# A minibinder against a Marinomonas cupin domain protein

The target is a cupin domain protein from an unclassified Marinomonas.

Target sequence: MDLFINDTRVMKAYIKEMRAMKVWRKVVRLFSLIALLSLSHYGQTHQGDTHDVKRQMFNILALPEFEKAYLTTLTVELQPEVRVGSHTHEGMLYVYVLQGRVRSKLKGSEAKDYKQGDVWVEPLGSVHELTENLSHNEVAKILVLSIGEKGTSLSTSIQ

Starting binder sequence: EEVKLEFLKAKDDDDDDDDDDDEALKEAAKLLARVLARIFKDNKEYREELEEIQKAVDDGQDPKQAIAAFILLIADYVDDQ

Computed backbone of the complex, before any changes:
């Protein structure tokens, strides 16, 4: 019992350290591979979005045992103070902050601030109203894991 | 054994409020773990890592920390493919 509570911090620190090294190497290796967001011709309409948002798609994995579900991983890099406006997702998203500090707001909830190592979840059908890099001078990076049915639409602009 | 994606939809009230985050996060962690178990079916090393994290959750670890570990584990798996 005490083992799990006290070891949570040790586990978190260990995984965070290992993941930062491996994820960084992965990001560097895959930069030359694919910037193809074939999904972009469907929902690439970011009002108020600046050109300082970079998205890199790493993998799309079919999950045949889950009735045509797909798992997609990608990173999103936000330049200082960048804000990304409202959109919806066709998949359930799990988000991990790789670097920096970001603010995220889902419709119906208060905005929350997240720092490196923090996570949040965006349920199916949720409306993501804002993602914002809170730093004035540092890049923020997030890792997004998407699980969804039919296709891989990662965002659809609203309005 | 199958996880229906309807289970992935925003539920009644799991909610976008901070007050109930822990229950919604527990369900999200369980779902992610089931998906990863299927992906790692033929990879013993990743399956064992997954099981370690699941045991910690079953014993009361913060579900946010479990989700973080799951995300990092699948990212590592994808990199190894």
């Amino acid at each position: 019992m005490d083992l799990f509570i006290n070891d949570t911090r040790v586990m978190k620190a260990y995984i965070k350290e290992m993941r930062a090294m491996k994820v960084w190497r992965k990001v560097v290796r895959l930069f030359s591979l694919i910037a193809l967001l074939s999904l972009s011709h469907y929902g690439q309409t970011h009002q108020g979005d600046t050109h300082d948002v970079k998205r890199q798609m790493f993998n799309i994995l079919a999950l045949p045992e889950f009735e045509k579900a797909y798992l997609t991983t990608l990173t999103v890099e936000l330049q200082p103070e960048v804000r990304v406006g409202s959109h919806t997702h066709e998949g359930m998203l799990y988000v991990y902050v790789l670097q920096g500090r970001v603010r995220s707001k889902l419709k119906g909830s208060e905005a929350k601030d997240y720092k490196q190592g923090d996570v949040w979840v965006e349920p199916l059908g949720s409306v993501h109203e804002l993602t914002e890099n809170l730093s004035h001078n540092e890049v923020a990076k997030i890792l997004v894991l998407s699980i969804g049915e039919k296709g891989t639409s990662l965002s659809t602009s609203i309005q | 054994e199958e996880v229906k994606l309807e289970f992935l939809k925003a539920k009644d009230d799991d909610d976008d409020d901070d007050d109930d985050d822990d229950e919604a996060l527990k369900e999200a962690a369980k779902l992610l773990a089931r998906v990863l178990a299927r992906i790692f079916k033929d990879n013993k090393e990743y399956r064992e890592e997954l099981e370690e994290i699941q045991k910690a959750v079953d014993d009361g670890q913060d579900p946010k920390q479990a989700i973080a570990a799951f995300i990092l584990l699948i990212a590592d798996y994808v990199d190894d493919q």

All structures and binding effects described here are predicted, not measured.

## Binder helices 2 and 4 on the target's strands

Trial 1 makes Asp59Tyr, Ala69Tyr and Leu72Trp in the binder. Only Leu72 has steady contacts, with target Arg19 and Tyr96. The result is a large predicted loss. Trp72 moves to target Val23 and Val27, Tyr69 reaches Lys16 and the Lys12 backbone, and Tyr59 grazes the target's N-terminus. These contacts may not make up for leaving Tyr96.

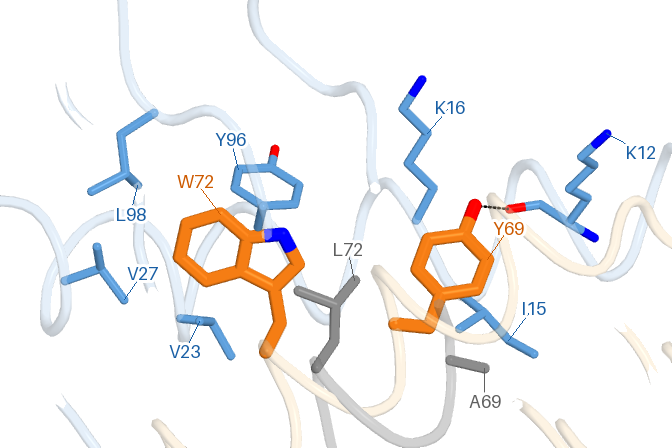
Leu72Trp and Ala69Tyr near target Lys16, Val23 and Tyr96, with old side chains gray, new ones orange and target residues blue. Each close-up shows one of several predicted models, with close polar atoms joined by dashes; only those that persist from model to model count as bonds in the text.

Trial 2 combines Leu8Ile, Leu25Ile and Leu32Glu. These leucines touch target Met92 and Leu124, Val121, and Tyr94 and Leu145, respectively. A large loss is predicted. The binder shifts, Ile8 trades Met92 for Pro123, Ile25 loses contact, and Glu32 keeps only Tyr94. Placing a carboxylate on a nonpolar surface is probably costly.

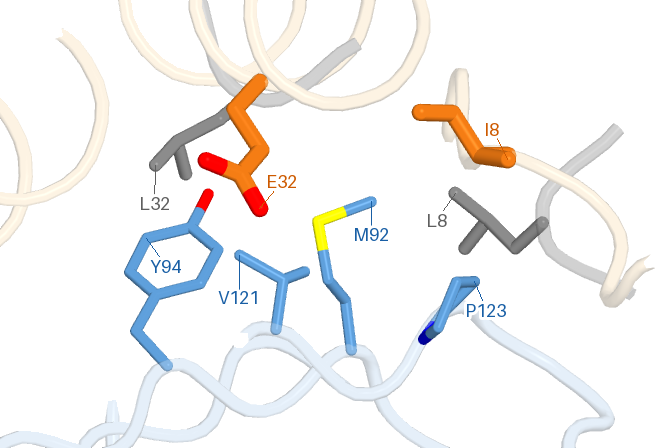
Leu8Ile and Leu32Glu near target Met92, Tyr94 and Pro123, with the old binder overlaid on the new pose.

Trial 3 pairs Ala28Val with Arg38Ala. Ala28 lies against target Tyr94 and Val121, its backbone hydrogen-bonded to Tyr94, while Arg38 touches Glu65 and Phe66. The predicted loss is large, and no reliable binding arrangement emerges. A branched valine may fit poorly here, but the two effects cannot be separated.

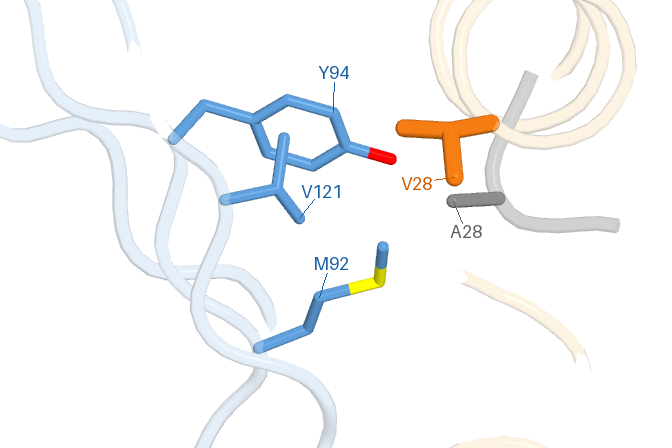
Ala28Val beside target Met92, Tyr94 and Val121.

Trial 4 tries Arg38Lys and Leu72Glu, replacing the residues against target Glu65 and Phe66, and Arg19 and Tyr96. It brings a large predicted loss. Lys38 forms a salt bridge with Glu65 but leaves Phe66, and Glu72 touches Val23 and hydrogen-bonds to Tyr96. The polar bonds may not repay the cost of partly burying charges.

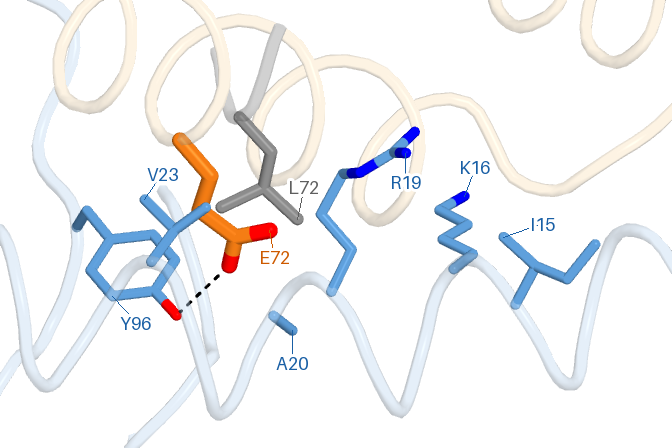
Leu72Glu among target Arg19, Val23 and Tyr96.

Trial 5 makes Asp18Gly, Leu32Tyr and Leu72Ala. Asp18 is a loop residue without steady contacts, Leu32 rests on target Tyr94 and Leu145, and Leu72 on Arg19 and Tyr96. Again the predicted loss is large, with the binder's placement uncertain. Enlarging one leucine and shortening the other plausibly spoils the fit of both helices.

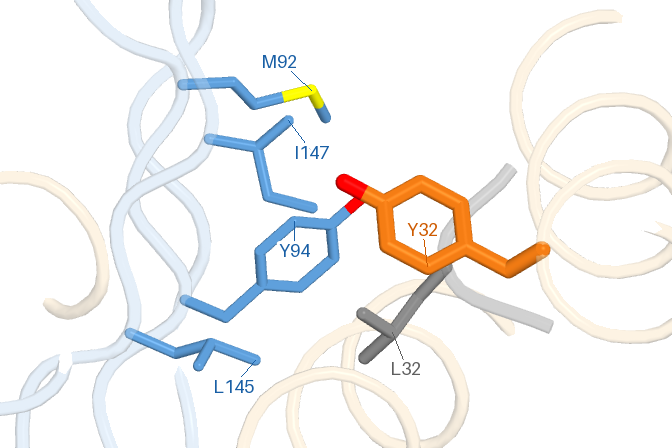
Leu32Tyr near target Tyr94 and Leu145, with the variant overlaid on the earlier pose.

Trial 6 introduces Ala28Lys, against target Tyr94 and Val121, and Arg34Lys, where arginine brushes Phe66. Predicted binding is essentially unchanged. Lys28 keeps the backbone bond and the Val121 contact, while Lys34 has no steady partner. As the binder shifts, its Phe7 gains target Phe66 and its Asp21 loses a salt bridge to Lys112. Position 28 therefore need not be small, perhaps because a flexible chain can bend away.

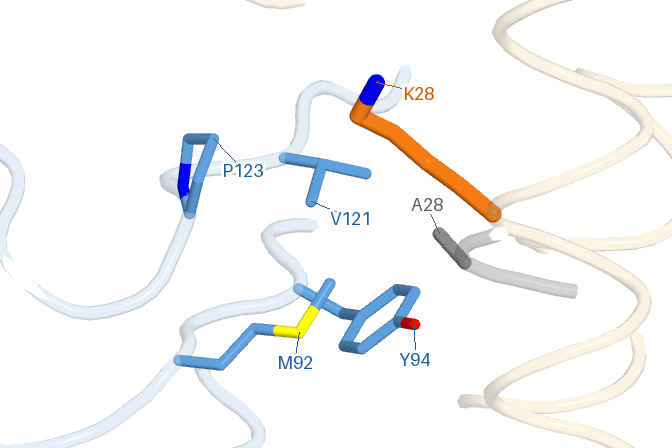
Ala28Lys beside target Tyr94, Val121 and Pro123.

Trial 7 combines Asp59Ala and Ala68Met. Asp59 has no steady partner, and Ala68 sits against target Tyr96. The pair gives a large predicted loss and no dependable model of the complex. Methionine may need more room than the aromatic ring leaves. The starting design is still the running best.

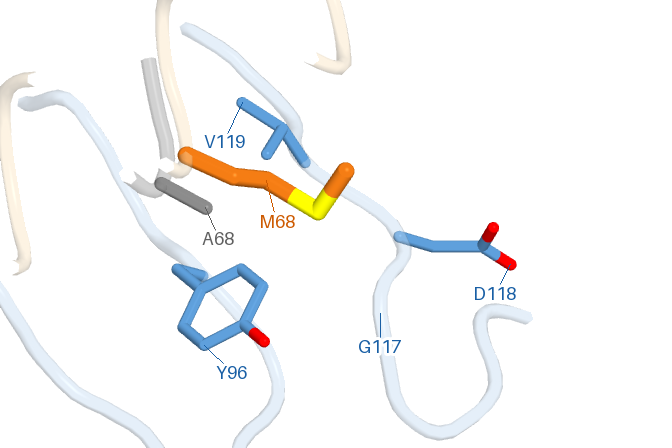
Ala68Met near target Tyr96 and Val119.

## The polar rim and the adjoining nonpolar surface

Trial 8 makes Arg38Ser and Asp76Glu. Arg38 touches target Glu65 and Phe66, and Asp76 forms salt bridges with Arg19 and Lys22. This is a predicted gain, and both substitutions enter the running best. Ser38 hydrogen-bonds to Glu65, while Glu76 touches Val23 and pairs with Lys26. The longer acid may better reach that part of the target helix, though either change could be responsible.

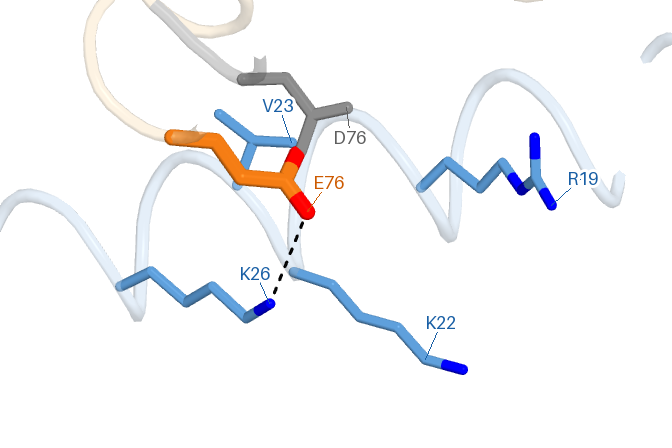
Asp76Glu along target Arg19, Lys22, Val23 and Lys26.

Trial 9 tests Ile39Met, Ile53Tyr and Ile71Val. Ile39 touches target Leu61 and Leu63, Ile53 has no steady contact, and Ile71 nestles among Tyr94, Tyr96, Leu143 and Leu145. A loss is predicted. In a shifted complex, Met39 swaps Leu61 for Leu71, Tyr53 reaches Arg19, and Val71 loses Tyr94. The shorter valine may underfill its site.

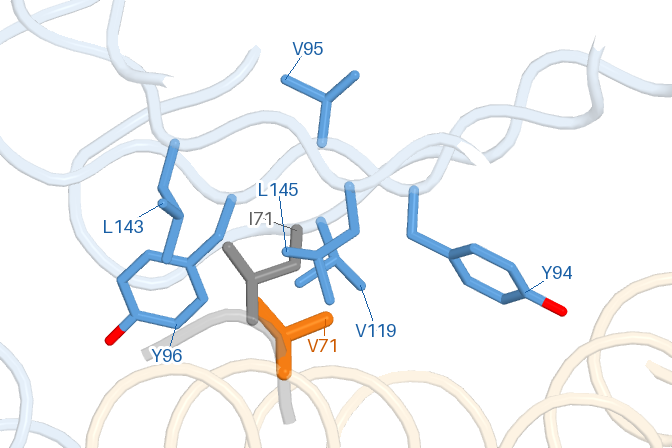
Ile71Val among target Tyr94, Tyr96, Leu143 and Leu145.

Trial 10 makes Val3Arg, Val35Tyr and Tyr77Val. Val3 touches target Phe66 and shares a backbone hydrogen bond with Glu65, Val35 meets Leu63, Phe66 and Ile147, and Tyr77 skims Leu61. The outcome is a predicted loss. The binder moves and Tyr35 keeps valine's partners, but Arg3 and Val77 have none. Losing the N-terminal attachment may contribute.

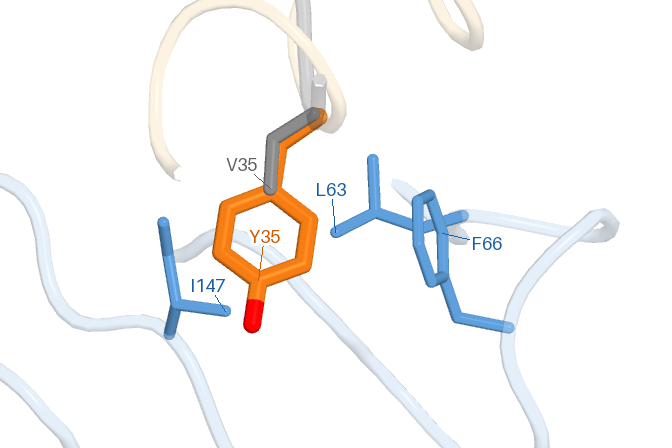
Val35Tyr against target Leu63, Phe66 and Ile147.

Trial 11 pairs Lys64Met with Ala68Asp. Lys64 rests on target Val119, near the like charge of Lys112, and Ala68 on Tyr96. A large predicted loss follows. Met64 keeps Val119 and removes the repulsion, but Asp68 leaves Tyr96 for Val119, and binder Ile71 loses target Leu143. Aspartate's bulk and charge probably disturb the seating of helix 4.

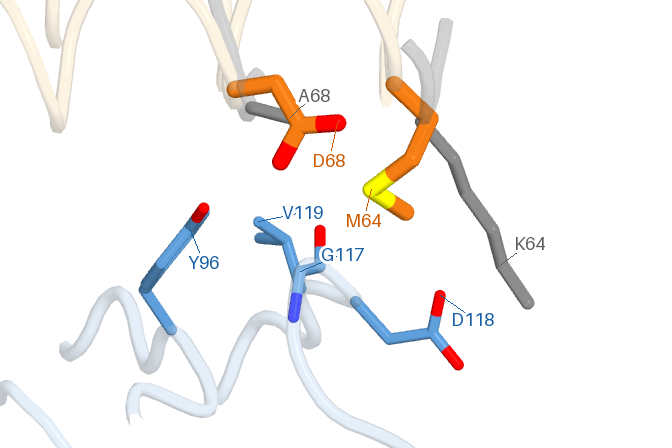
Ala68Asp and Lys64Met near target Tyr96 and Val119.

## The binder's N-terminal segment and the helix faces

Trial 12 makes the loop substitutions Leu5Lys and Asp14Ala. Leu5 touches target Ala69, while Asp14 has no steady partner. There is no appreciable predicted gain or loss, so the running best stands. Neither new residue holds a contact, but a shift lets binder Asp79 and Asp80 form salt bridges with target Arg29, possibly in compensation.

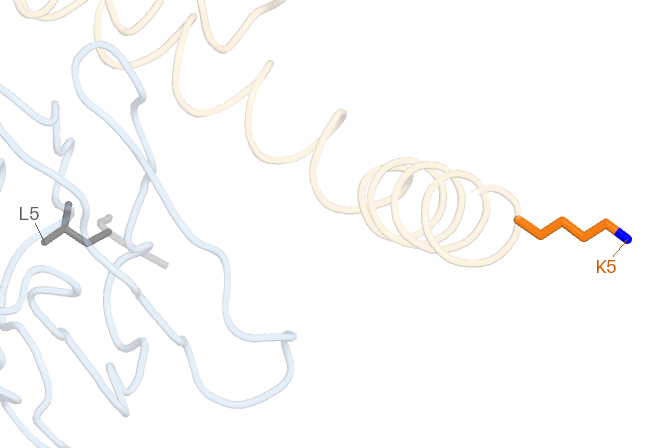
Leu5Lys, with the old binder overlaid on the new pose and no target residue near enough to draw.

Trial 13 combines Leu32Asp, Ala68Phe and Ile71Val. Leu32 contacts target Tyr94 and Leu145, Ala68 contacts Tyr96, and Ile71 touches all of these plus Leu143. The predicted loss is large, leaving no credible bound structure. Added charge, crowding and reduced packing could each harm this nonpolar patch.

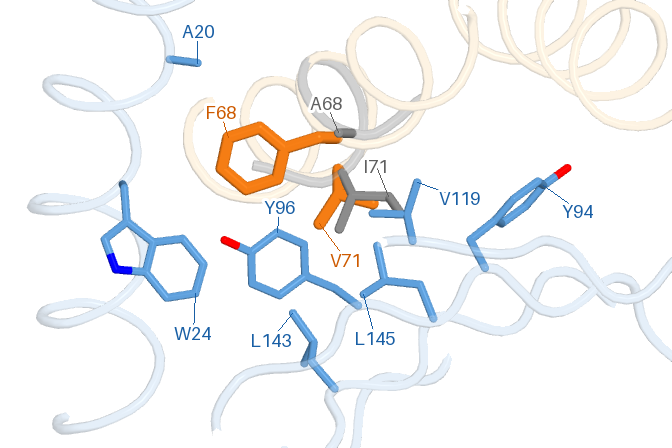
Ile71Val and Ala68Phe near target Tyr94, Tyr96, Leu143 and Leu145.

Trial 14 makes Glu2Thr, Arg34Lys and Ile74His. Glu2 lies near the like-charged target Glu67, Arg34 brushes Phe66, and Ile74 touches Leu71 and Leu145. Together they give a predicted gain and become part of the running best. His74 keeps both leucines and adds a hydrogen bond to target Thr73. With the binder repositioned, Lys34 settles on Phe66, Val35 reaches target Leu71, and Thr2 has no steady contact. Histidine seems suited to a site where polar and nonpolar groups meet, although relief of repulsion may also help.

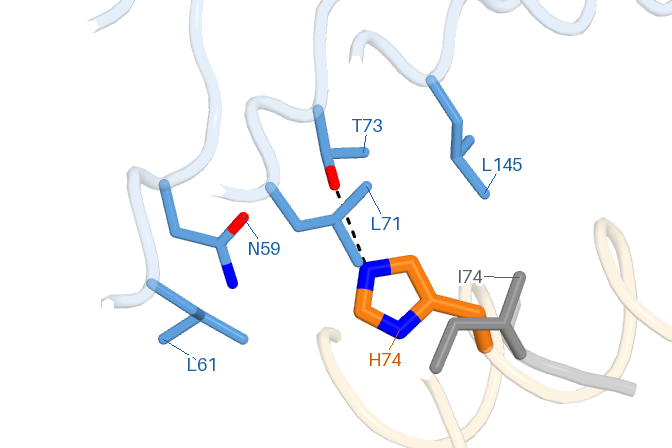
Ile74His beside target Leu71, Thr73 and Leu145.

Trial 15 tries Glu1Val, Leu36Phe and Ala56Gly. Of the old residues, only Leu36 meets the target, lightly at Leu71. The variant suffers a large predicted loss. Val1 grazes target Glu65 and Phe36 reaches Leu145, but the binder shifts and its Val35 and Ile39 lose target Leu71. The ring may displace helix 2, and glycine may weaken helix 3.

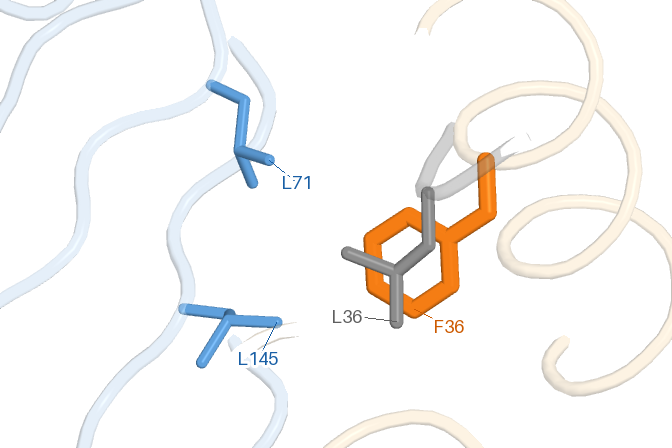
Leu36Phe near target Leu71 and Leu145.

Trial 16 pairs Glu52Phe with Ile71Arg. Glu52 makes no steady contact, whereas Ile71 fills the space by target Tyr94, Tyr96, Leu143 and Leu145. A large loss is predicted, and the complex cannot be modelled reliably. Forcing a long, charged side chain into this hydrophobic site is the likeliest cause.

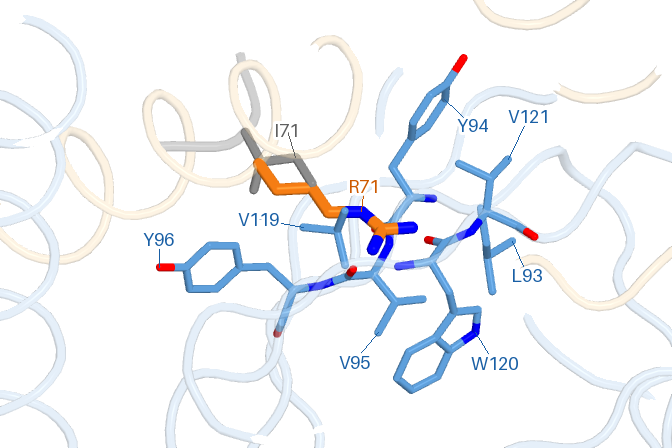
Ile71Arg near target Tyr94, Tyr96 and Val119, with the variant overlaid on the earlier pose.

Trial 17 makes Glu1Leu, Leu5Ile and Leu32Gln. Glu1 has no steady partner, Leu5 now touches target Gly148 and Glu149, and Leu32 rests on Tyr94. This too is a large predicted loss without a trustworthy binding arrangement. Since position 5 earlier accepted lysine, suspicion falls on the polar amide replacing Leu32.

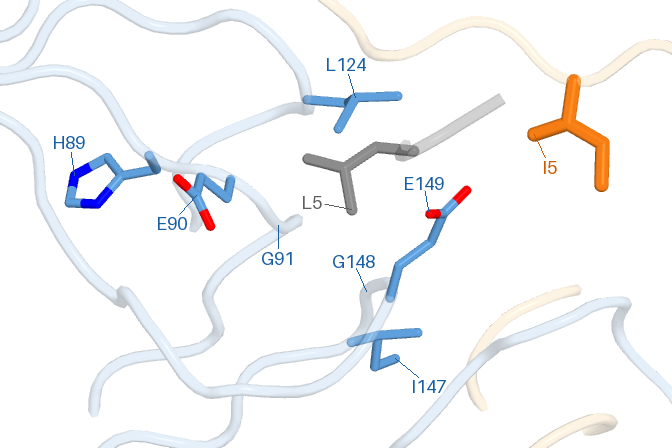
Leu5Ile near target Gly148 and Glu149, with the variant overlaid on the earlier pose.

## Binder helix 1 and the flanks of helix 4

Trial 18 introduces Leu8Met and Ala69Asp. Leu8 touches target Met92 and Leu124, and Ala69 has no steady contact. Predicted binding stays about level, and neither substitution is kept. Met8 touches Met92 and Pro123 and bonds to Leu124 backbone to backbone, while Asp69 remains unpartnered. A shift brings binder Leu5 onto target Phe66 as Leu31 and Val35 leave it, perhaps an even exchange.

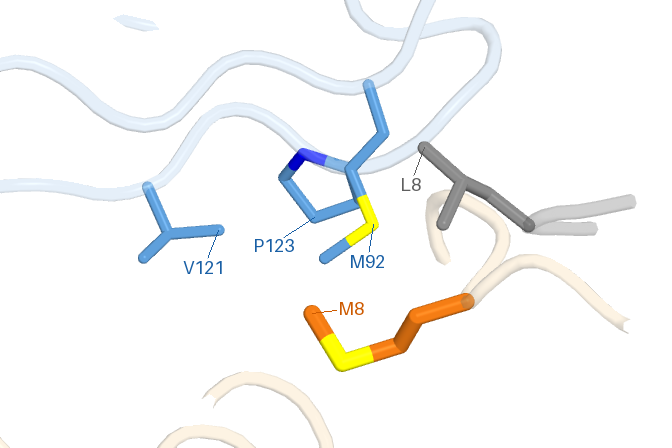
Leu8Met near target Met92 and Pro123, with the old binder overlaid on the new pose.

Trial 19 combines Leu8Met, Lys30Arg and Ala75Val. Leu8 lies on target Met92 and Leu124, Lys30 has no steady partner, and Ala75 skims Val27 and Leu143. Neither a clear gain nor a loss is predicted. Val75 packs against target Leu30, Ile34 and Leu143, but Met8 touches only Pro123, and binder Leu31 slips off target Phe66. The added and lost packing may cancel.

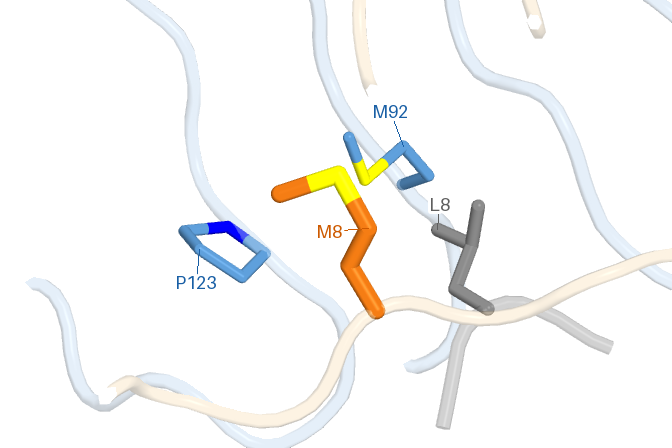
Leu8Met beside target Met92 and Pro123, with the old binder overlaid on the new pose.

## What the target asks of a binder

The best design overall comes from trial 14. It carries Glu2Thr, Arg34Lys, Arg38Ser, Ile74His and Asp76Glu, a predicted gain over the start, and its interface is modelled with confidence.

Final binder sequence: ETVKLEFLKAKDDDDDDDDDDDEALKEAAKLLAKVLASIFKDNKEYREELEEIQKAVDDGQDPKQAIAAFILLHAEYVDDQ

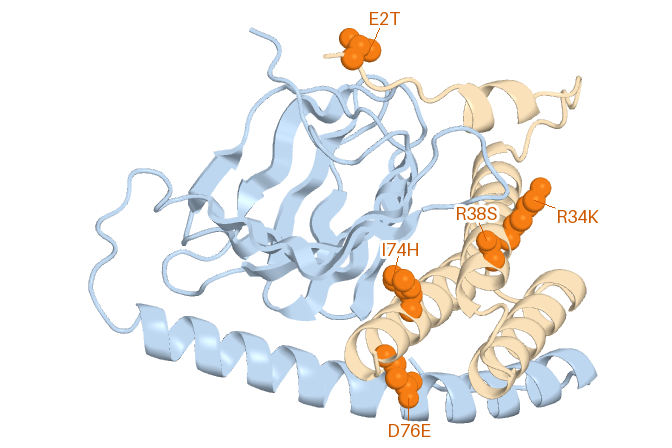
The final complex, with the target pale blue, the binder pale orange and side chains that differ from the start as orange spheres.

The predictions favor a closely fitted nonpolar core on the target's strands: binder Leu32 on target Tyr94, Ala68 and Leu72 on Tyr96, and Ile71 among both tyrosines, Leu143 and Leu145. Every variant altering one of these positions gives a predicted loss, though always alongside other substitutions. Binder Leu31, Val35 and Ile39 extend the hydrophobic surface across target Met92, Phe66, Leu63 and Leu71.

Around this core, the predictions favor polar side chains with nearby partners: binder Ser38 by target Glu65, His74 by Thr73, and Glu76 by Lys26. These arrive in groups, so their individual contributions are unknown. Binder positions 5, 8 and 28 appear more forgiving, accepting lysine, methionine and lysine, respectively.

The changes to avoid, by these predictions, are charged or polar groups in the core, aromatic replacements at 32 and 72, anything larger than alanine at 68, and shortening of Ile71 or Leu72.